Improving a minibinder against a gp18 domain protein

The target is a cyanophage baseplate Pam3 plug gp18 domain-containing protein from Bacillota.

Target sequence: MKNEYIPIDKELCPYEFSIQIGVELFRIEVLYNDVGDFFSVSLYREEEALVLGEKLVYGVPLFADMYTQAFPAPTIVPLDESGEENTVTYDNLGDSVFLVVDNQ

Starting minibinder, 77 residues: NPNRPPPTMRSIALAQAAFRRKARELGLSQRELIARLAELARRYAGNPELGRLYIEADDGDIWAFYVDGGRLVIERQ

The predicted pose of the binder on its target:
Amino acid sequence: MKNEYIPIDKELCPYEFSIQIGVELFRIEVLYNDVGDFFSVSLYREEEALVLGEKLVYGVPLFADMYTQAFPAPTIVPLDESGEENTVTYDNLGDSVFLVVDNQ
Amino acid sequence: NPNRPPPTMRSIALAQAAFRRKARELGLSQRELIARLAELARRYAGNPELGRLYIEADDGDIWAFYVDGGRLVIERQ
């Protein structure tokens, strides 16, 4: 069974959309820095910016300090579940590396 | 519609696929299509609805695609 993931189309960056993650609705903005070859994301809830410009780093959970409600936020980690990749790049995001969601 | 469930991961994936398909149908890259939407946003700043592209995704949802503040916005109707 595959984990859920937040679908990112790298060719649309910079862009934004609203999506339910766990039980809450978020707005996500996704940017790409072509000089450094990295992506960053911002996360909003109810017009409040919870995280601004967090870099996507392979294997590093996003939004780790965002737990401010009665229940925990979902864990979101850029991963290749096959284990063949070890970085997040323009070439692999959305192809082999995905923003994997753990709805604990 | 406040009773409509929020967009899911699958909904967003289908909207993104619909945009990709539309660009292909027009003979454009996705970046070229976004550039045209940015031009429309500038041209119709006084009436932003004229700068929105509406596309039906495979699940039947209709999505607006438009540029605002230098970013593409994907918004379910």
């Amino acid at each position: 069974m595959k984990n859920e993931y937040i679908p990112i189309d790298k060719e649309l960056c910079p862009y934004e959309f609203s999506i339910q993650i766990g039980v809450e609705l978020f707005r996500i903005e996704v940017l790409y820095n072509d000089v450094g070859d990295f992506f960053s994301v911002s996360l909003y809830r109810e017009e409040e910016a919870l995280v601004l410009g967090e870099k996507l780093v392979y294997g590093v959970p996003l939004f780790a300090d965002m737990y401010t409600q009665a229940f925990p936020a979902p864990t979101i980690v850029p991963l290749d579940e096959s284990g063949e990749e070890n970085t997040v790049t323009y070439d692999n995001l959305g192809d082999s590396v995905f923003l994997v969601v753990d709805n604990q | 519609n406040p009773n409509r469930p929020p967009p899911t991961m699958r909904s967003i994936a289908l909207a993104q696929a619909a945009f990709r398909r539309k660009a292909r149908e027009l003979g454009l890259s996705q970046r070229e299509l976004i550039a045209r939407l940015a031009e429309l946003a500038r041209r119709y700043a006084g009436n932003p609805e004229l700068g929105r592209l509406y596309i039906e995704a495979d699940d039947g949802d209709i999505w607006a695609f438009y540029v605002d503040g230098g970013r593409l916005v994907i918004e379910r109707q």

None of these binders has been made or tested, so every structure and binding effect described here is a computed prediction.

Round 1 changes the binder by Leu72Gln, and the variant should bind far less tightly than the starting design. Leu72, on the binder's third strand, rests against target Leu12 and Tyr15 while its backbone hydrogen-bonds to target Pro14 and Glu16. With glutamine, no reliable bound arrangement emerges. A polar amide probably suits this nonpolar patch poorly, and may unsettle the strand pairing too. The starting sequence remains the working design.

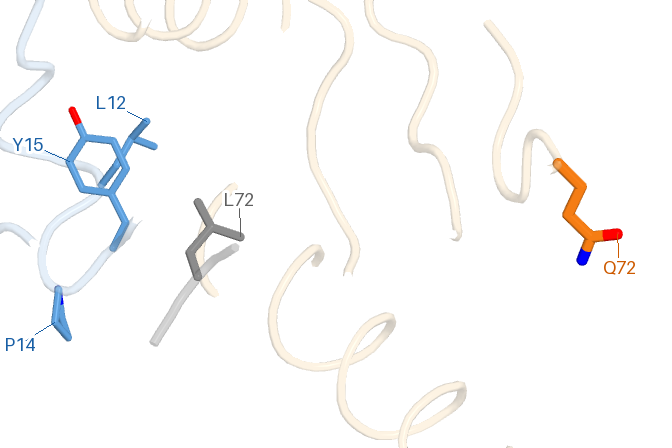
Leu72Gln laid onto the earlier design's pose, with the old side chain gray, the new one orange, and target Leu12, Pro14 and Tyr15 blue. Dashes in these pictures mark polar contacts in a single prediction; some don't hold up in repeat predictions, and the text doesn't count them.

In round 2, after Arg31Met/Val73Phe, the predicted affinity is lower. Arg31, on the binder's second helix, donates a hydrogen bond to target Tyr90, whereas methionine finds no lasting partner. On the third strand, phenylalanine lies against target Glu16 as valine does. The lost hydrogen bond is a plausible cause, but the two changes cannot be judged separately. Neither is kept.

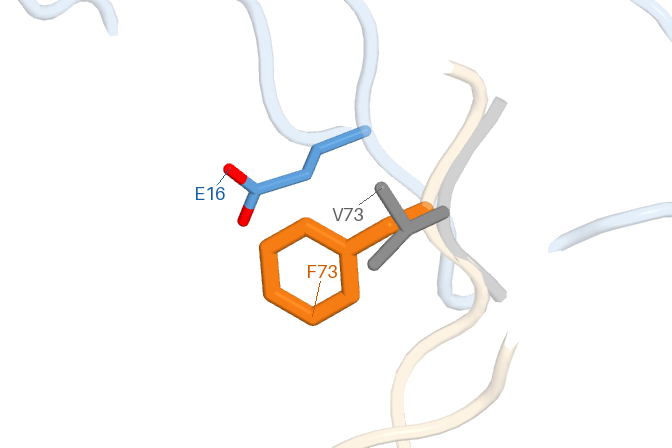
Val73Phe beside target Glu16.

Round 3 tries Pro7Met, a predicted loss for binding. This binder loop residue makes a backbone hydrogen bond with target Gln20. Methionine preserves it and adds contact with target Ser18, so the contacts do not explain the result. Proline's rigid ring may help hold the loop in shape, and it stays.

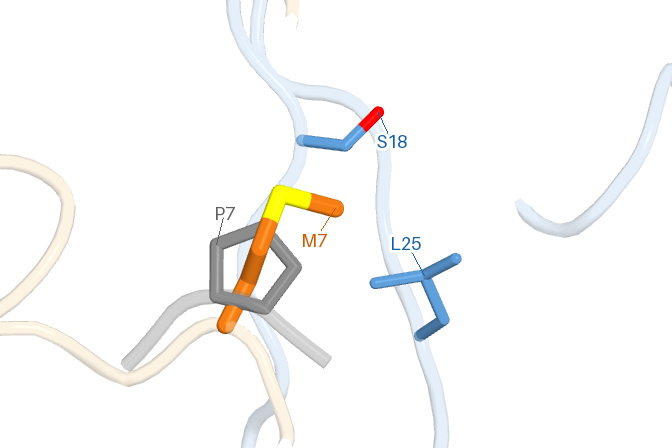
Pro7Met with target Ser18 and Leu25.

The Ile34Thr/Ile74Ala variant of round 4 should bind much more weakly than the working design. Binder Ile34, on the second helix, touches target Leu12. Binder Ile74, on the third strand, covers target Tyr15 and pairs with the backbone of target Glu16. The variant cannot be placed on the target with confidence. Both changes remove nonpolar surface, so either could be responsible, and both are dropped.

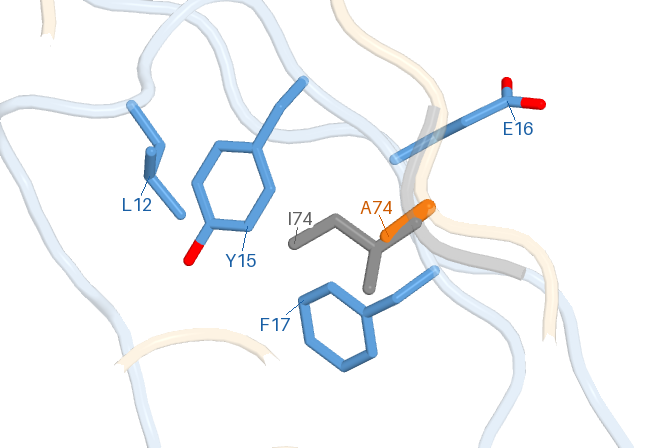
Ile74Ala with target Leu12, Tyr15, Glu16 and Phe17.

With Gln16Met in round 5, the computed affinity falls. Gln16, on the binder's first helix, lies against target Pro7 and hydrogen-bonds to that residue's backbone and to target Tyr15. Methionine touches target Pro7, Tyr15 and Phe17 but makes neither bond. The added packing apparently does not repay the loss of a well-placed amide, and glutamine is retained.

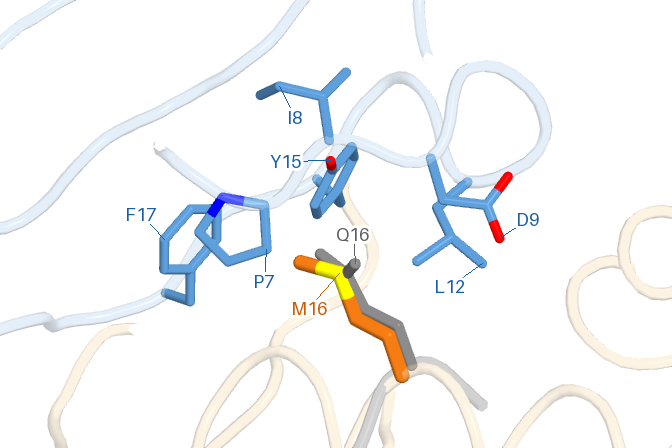
Gln16Met among target Pro7, Tyr15, Phe17 and their neighbors.

Round 6 brings Ile12Tyr, which is modelled as a large loss for binding. From the first helix, binder Ile12 fits against a hydrophobic cluster of target Pro7, Phe17 and Ile19. Tyrosine leaves the complex without a well-defined structure, probably because its large ring and hydroxyl are hard to accommodate there. The change is discarded.

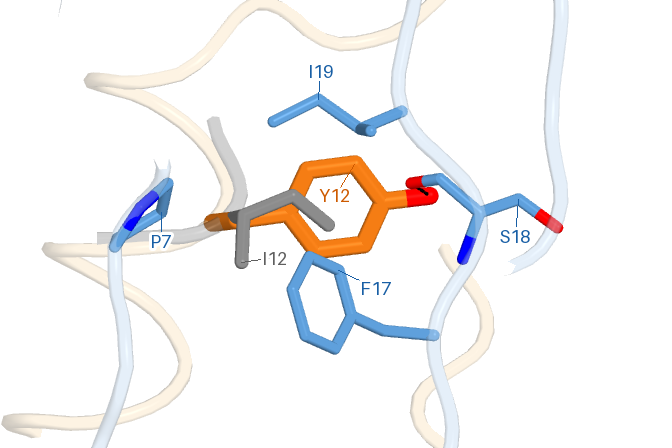
Ile12Tyr with target Pro7, Phe17, Ser18 and Ile19.

In round 7, the Arg20Val variant is expected to hold the target far less tightly. Arg20, on the binder's first helix, forms a salt bridge with Asp9 in a target loop. Valine has neither the charge nor the reach to replace it, which may be why no dependable binding mode appears. Arginine stays.

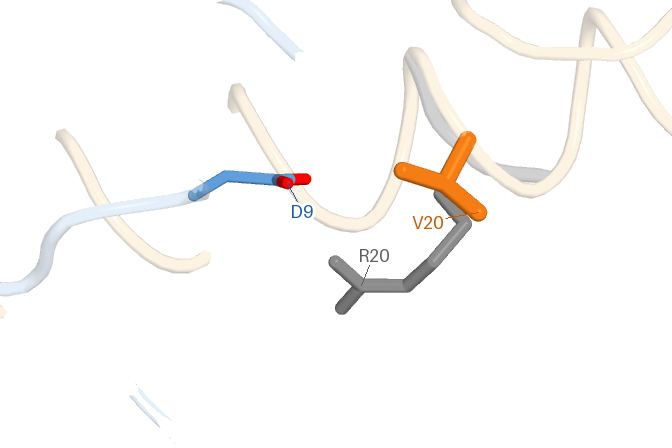
Arg20Val laid onto the earlier design's pose, with target Asp9.

After Arg10Glu in round 8, the predicted affinity is higher. Position 10 is on the binder's first helix, but neither side chain keeps in touch with the target, so direct contacts offer no explanation. Glutamate might stabilize the helix, since negative charge is generally favorable near a helix's amino end. Arg10Glu enters the working design.

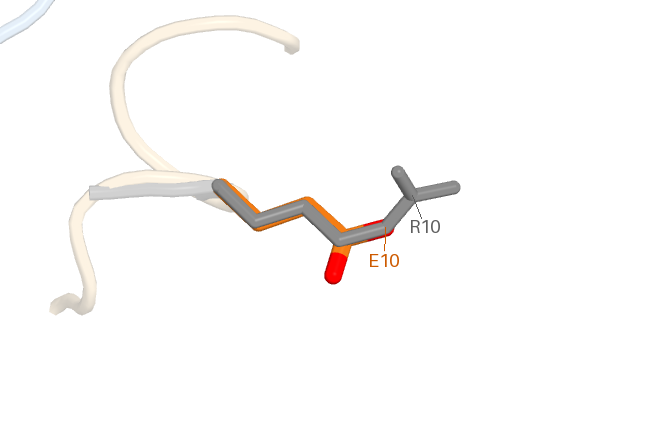
Arg10Glu, with no target residue close enough to be drawn.

Round 9 applies Gln16Met to this new background, and the prediction is a large loss for binding. Methionine now touches target Leu12 as well as Pro7, Tyr15 and Phe17, but the hydrogen bonds to the Pro7 backbone and Tyr15 again disappear. Covering those polar groups without giving them a partner is probably costly. The working design keeps Gln16.

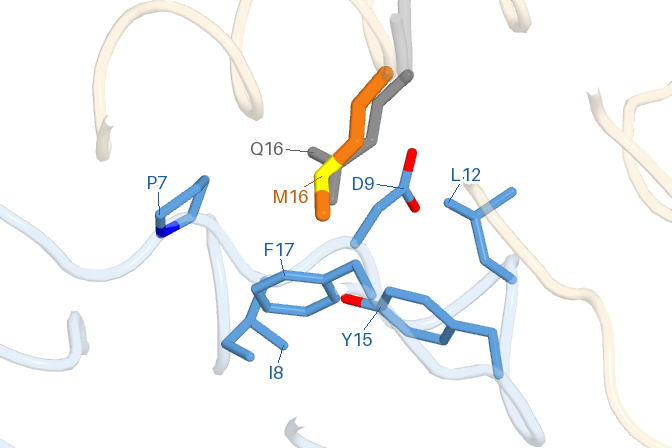
Gln16Met with nearby target residues, including Pro7, Leu12, Tyr15 and Phe17.

The Gln16Arg/Ile34Val variant of round 10 should bind far less tightly than the working design. It has no trustworthy bound structure, so its contacts are unknown. Arginine is longer than glutamine and charged, and may fail to reproduce the hydrogen bonds to target Pro7 and Tyr15. Valine shortens the side chain that meets target Leu12. The blame cannot be divided, and neither change is carried forward.

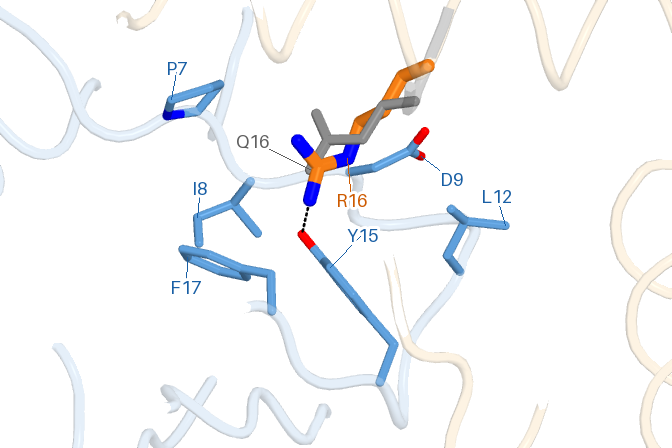
Gln16Arg among target Pro7, Asp9, Tyr15 and their neighbors.

Following Arg71Gln in round 11, the modelled affinity is much lower. Arg71, on the binder's third strand, lies along target Pro14 and Glu29 and forms a salt bridge with the latter. Glutamine keeps the packing and hydrogen-bonds to target Glu16 and Glu29. Beside these acidic residues, neutral hydrogen bonds seem a poor substitute for a positive charge. Arg71 remains.

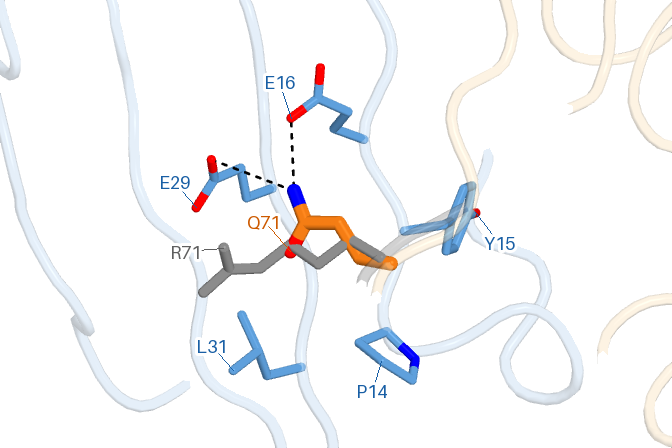
Arg71Gln with target Pro14, Tyr15, Glu16, Glu29 and Leu31.

Round 12 tries Gln30Arg, a predicted gain for binding. Gln30, on the binder's second helix, hydrogen-bonds to target Asp9 and Glu11 and touches target Leu12. Arginine lies against all three and trades the hydrogen bonds for a salt bridge with Asp9. Its positive tip probably complements this acidic loop while its long stem supplies packing. Gln30Arg joins Arg10Glu in the working design.

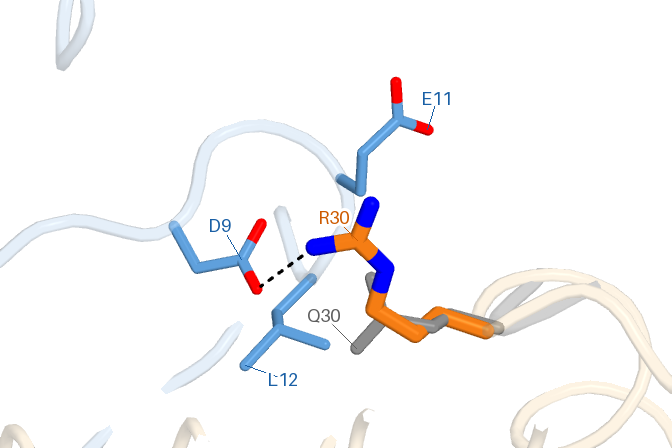
Gln30Arg with target Asp9, Glu11 and Leu12.

Round 13 returns to Gln16Met, and the variant should bind much less tightly than the updated working design. Methionine again meets target Pro7, Tyr15 and Phe17 at the expense of glutamine's hydrogen bonds. The same direction of effect in three backgrounds strengthens the inference that these bonds matter, and the change is set aside.

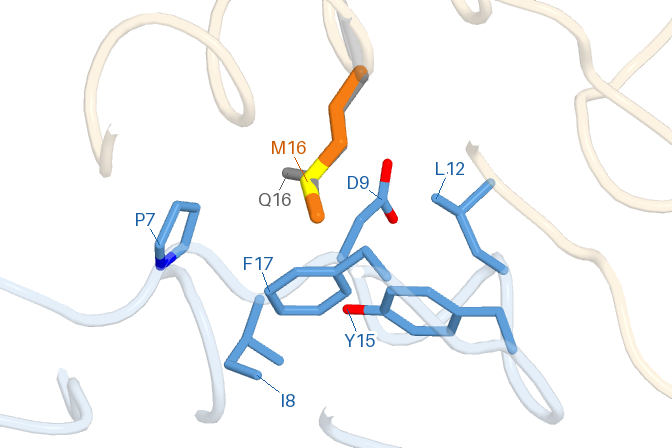
Gln16Met beside target residues including Pro7, Tyr15 and Phe17.

After Arg20Ser in round 14, the expected affinity drops sharply. The salt bridge to target Asp9 is gone, and the short serine only grazes that residue. Since polar serine and nonpolar valine both fare badly, charge and length are the likely requirements, even with binder Arg30 also engaging Asp9. The binder keeps Arg20.

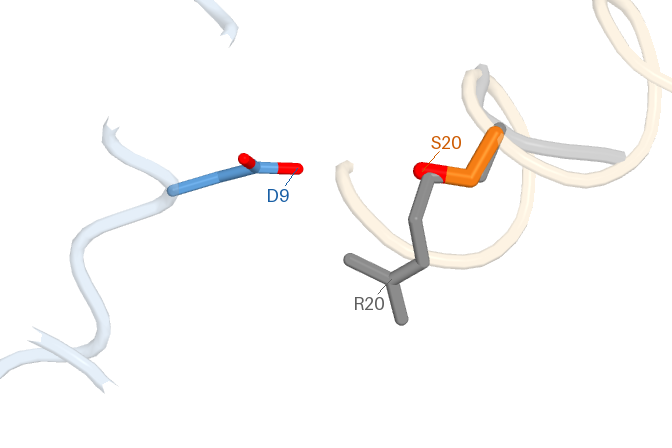
Arg20Ser with target Asp9.

Round 15 brings Ile12Val/Arg43Glu, which is modelled as a gain for binding. The smaller valine still reaches target Pro7, Phe17 and Ile19, while position 43, on the binder's second helix, has no persistent target contact before or after. Elsewhere, binder Pro6 gains contact with target Leu25, binder Met9 exchanges target Tyr5 for Ile6, and binder Gln16 adds a hydrogen bond to the backbone of target Asp9. Valine may let the first helix settle differently, but an indirect effect of the glutamate cannot be excluded. Both changes are kept.

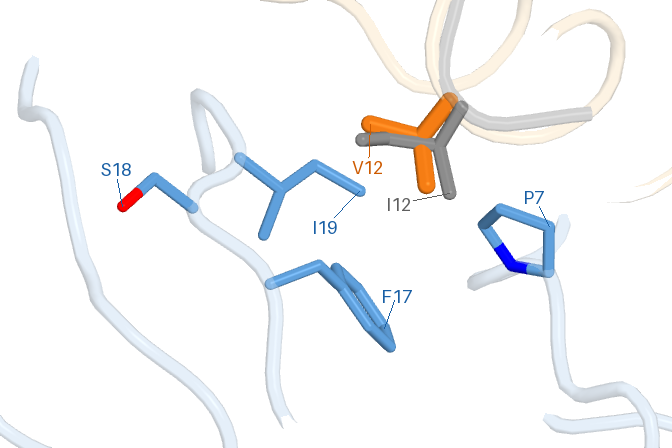
Ile12Val with target Pro7, Phe17, Ser18 and Ile19.

The Met9Trp/Ile34Phe variant of round 16 should bind far more weakly than the working design. Met9, on the binder's first helix, spans target Glu4, Ile6, Pro7, Ile19 and Val101. Tryptophan gives up Glu4 and Val101 for target Phe17, Ile21 and Ile28, while phenylalanine at binder position 34 meets target Pro14 instead of Leu12. Binder Arg31 gains packing against target Glu11, but binder Val12 loses target Pro7 and Ile19, and binder Pro6 loses target Leu25. One or both rings probably displace their neighbors, and the pair is rejected.

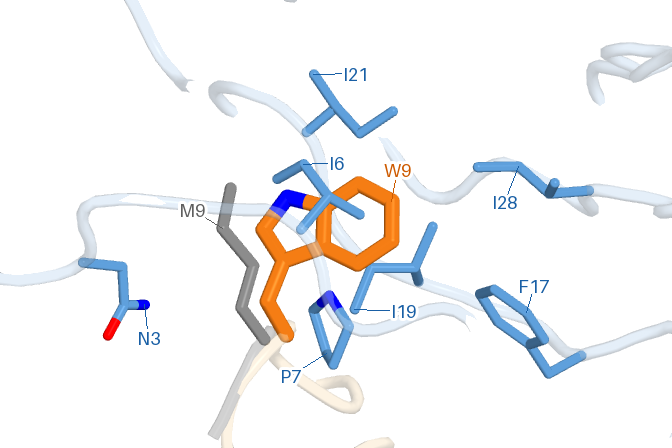
Met9Trp among target residues including Ile6, Pro7, Phe17, Ile19, Ile21 and Ile28.

The best design overall carries Arg10Glu/Ile12Val/Gln30Arg/Arg43Glu. It is predicted to bind far better than the starting design, and its interface is modelled with confidence.

Final sequence: NPNRPPPTMESVALAQAAFRRKARELGLSRRELIARLAELAREYAGNPELGRLYIEADDGDIWAFYVDGGRLVIERQ

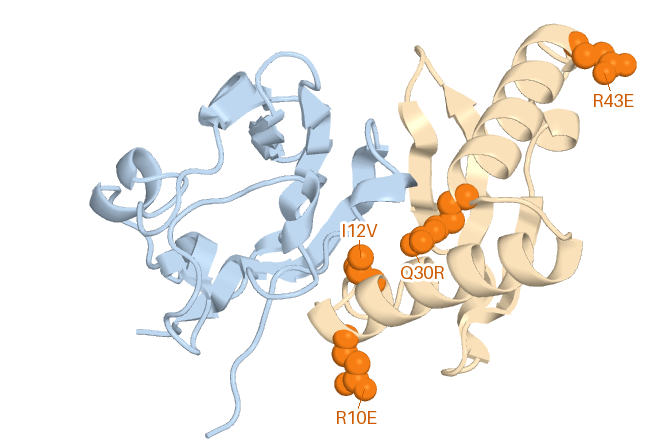
The whole final complex, with the target pale blue, the binder pale orange and side chains that differ from the start as orange spheres.

For this target, the predictions favor moderately sized nonpolar side chains on two patches. Binder Met9 and Val12 cover the region around target Pro7, Phe17 and Ile19, while binder Phe19, Ile34, Leu72 and Ile74 cover target Leu12 and Tyr15. Backbone hydrogen bonds hold the binder's third strand to target Pro14 and Glu16, and binder Pro7 to target Gln20. Among polar contacts, the predictions favor glutamine at binder position 16, bonding to the target's loop backbone and Tyr15, and long, positive side chains opposite the acids: binder Arg20 and Arg30 for target Asp9, and binder Arg71 for target Glu29.

In the binder, they argue against neutralizing Arg20 or Arg71, trading Gln16's hydrogen bonds for packing, making Leu72 polar, replacing Pro7 with methionine or putting a bulky ring at position 12. The case for keeping Met9, Arg31, Ile34, Val73 and Ile74, and for preferring valine to isoleucine at position 12, is less certain because it rests on paired changes.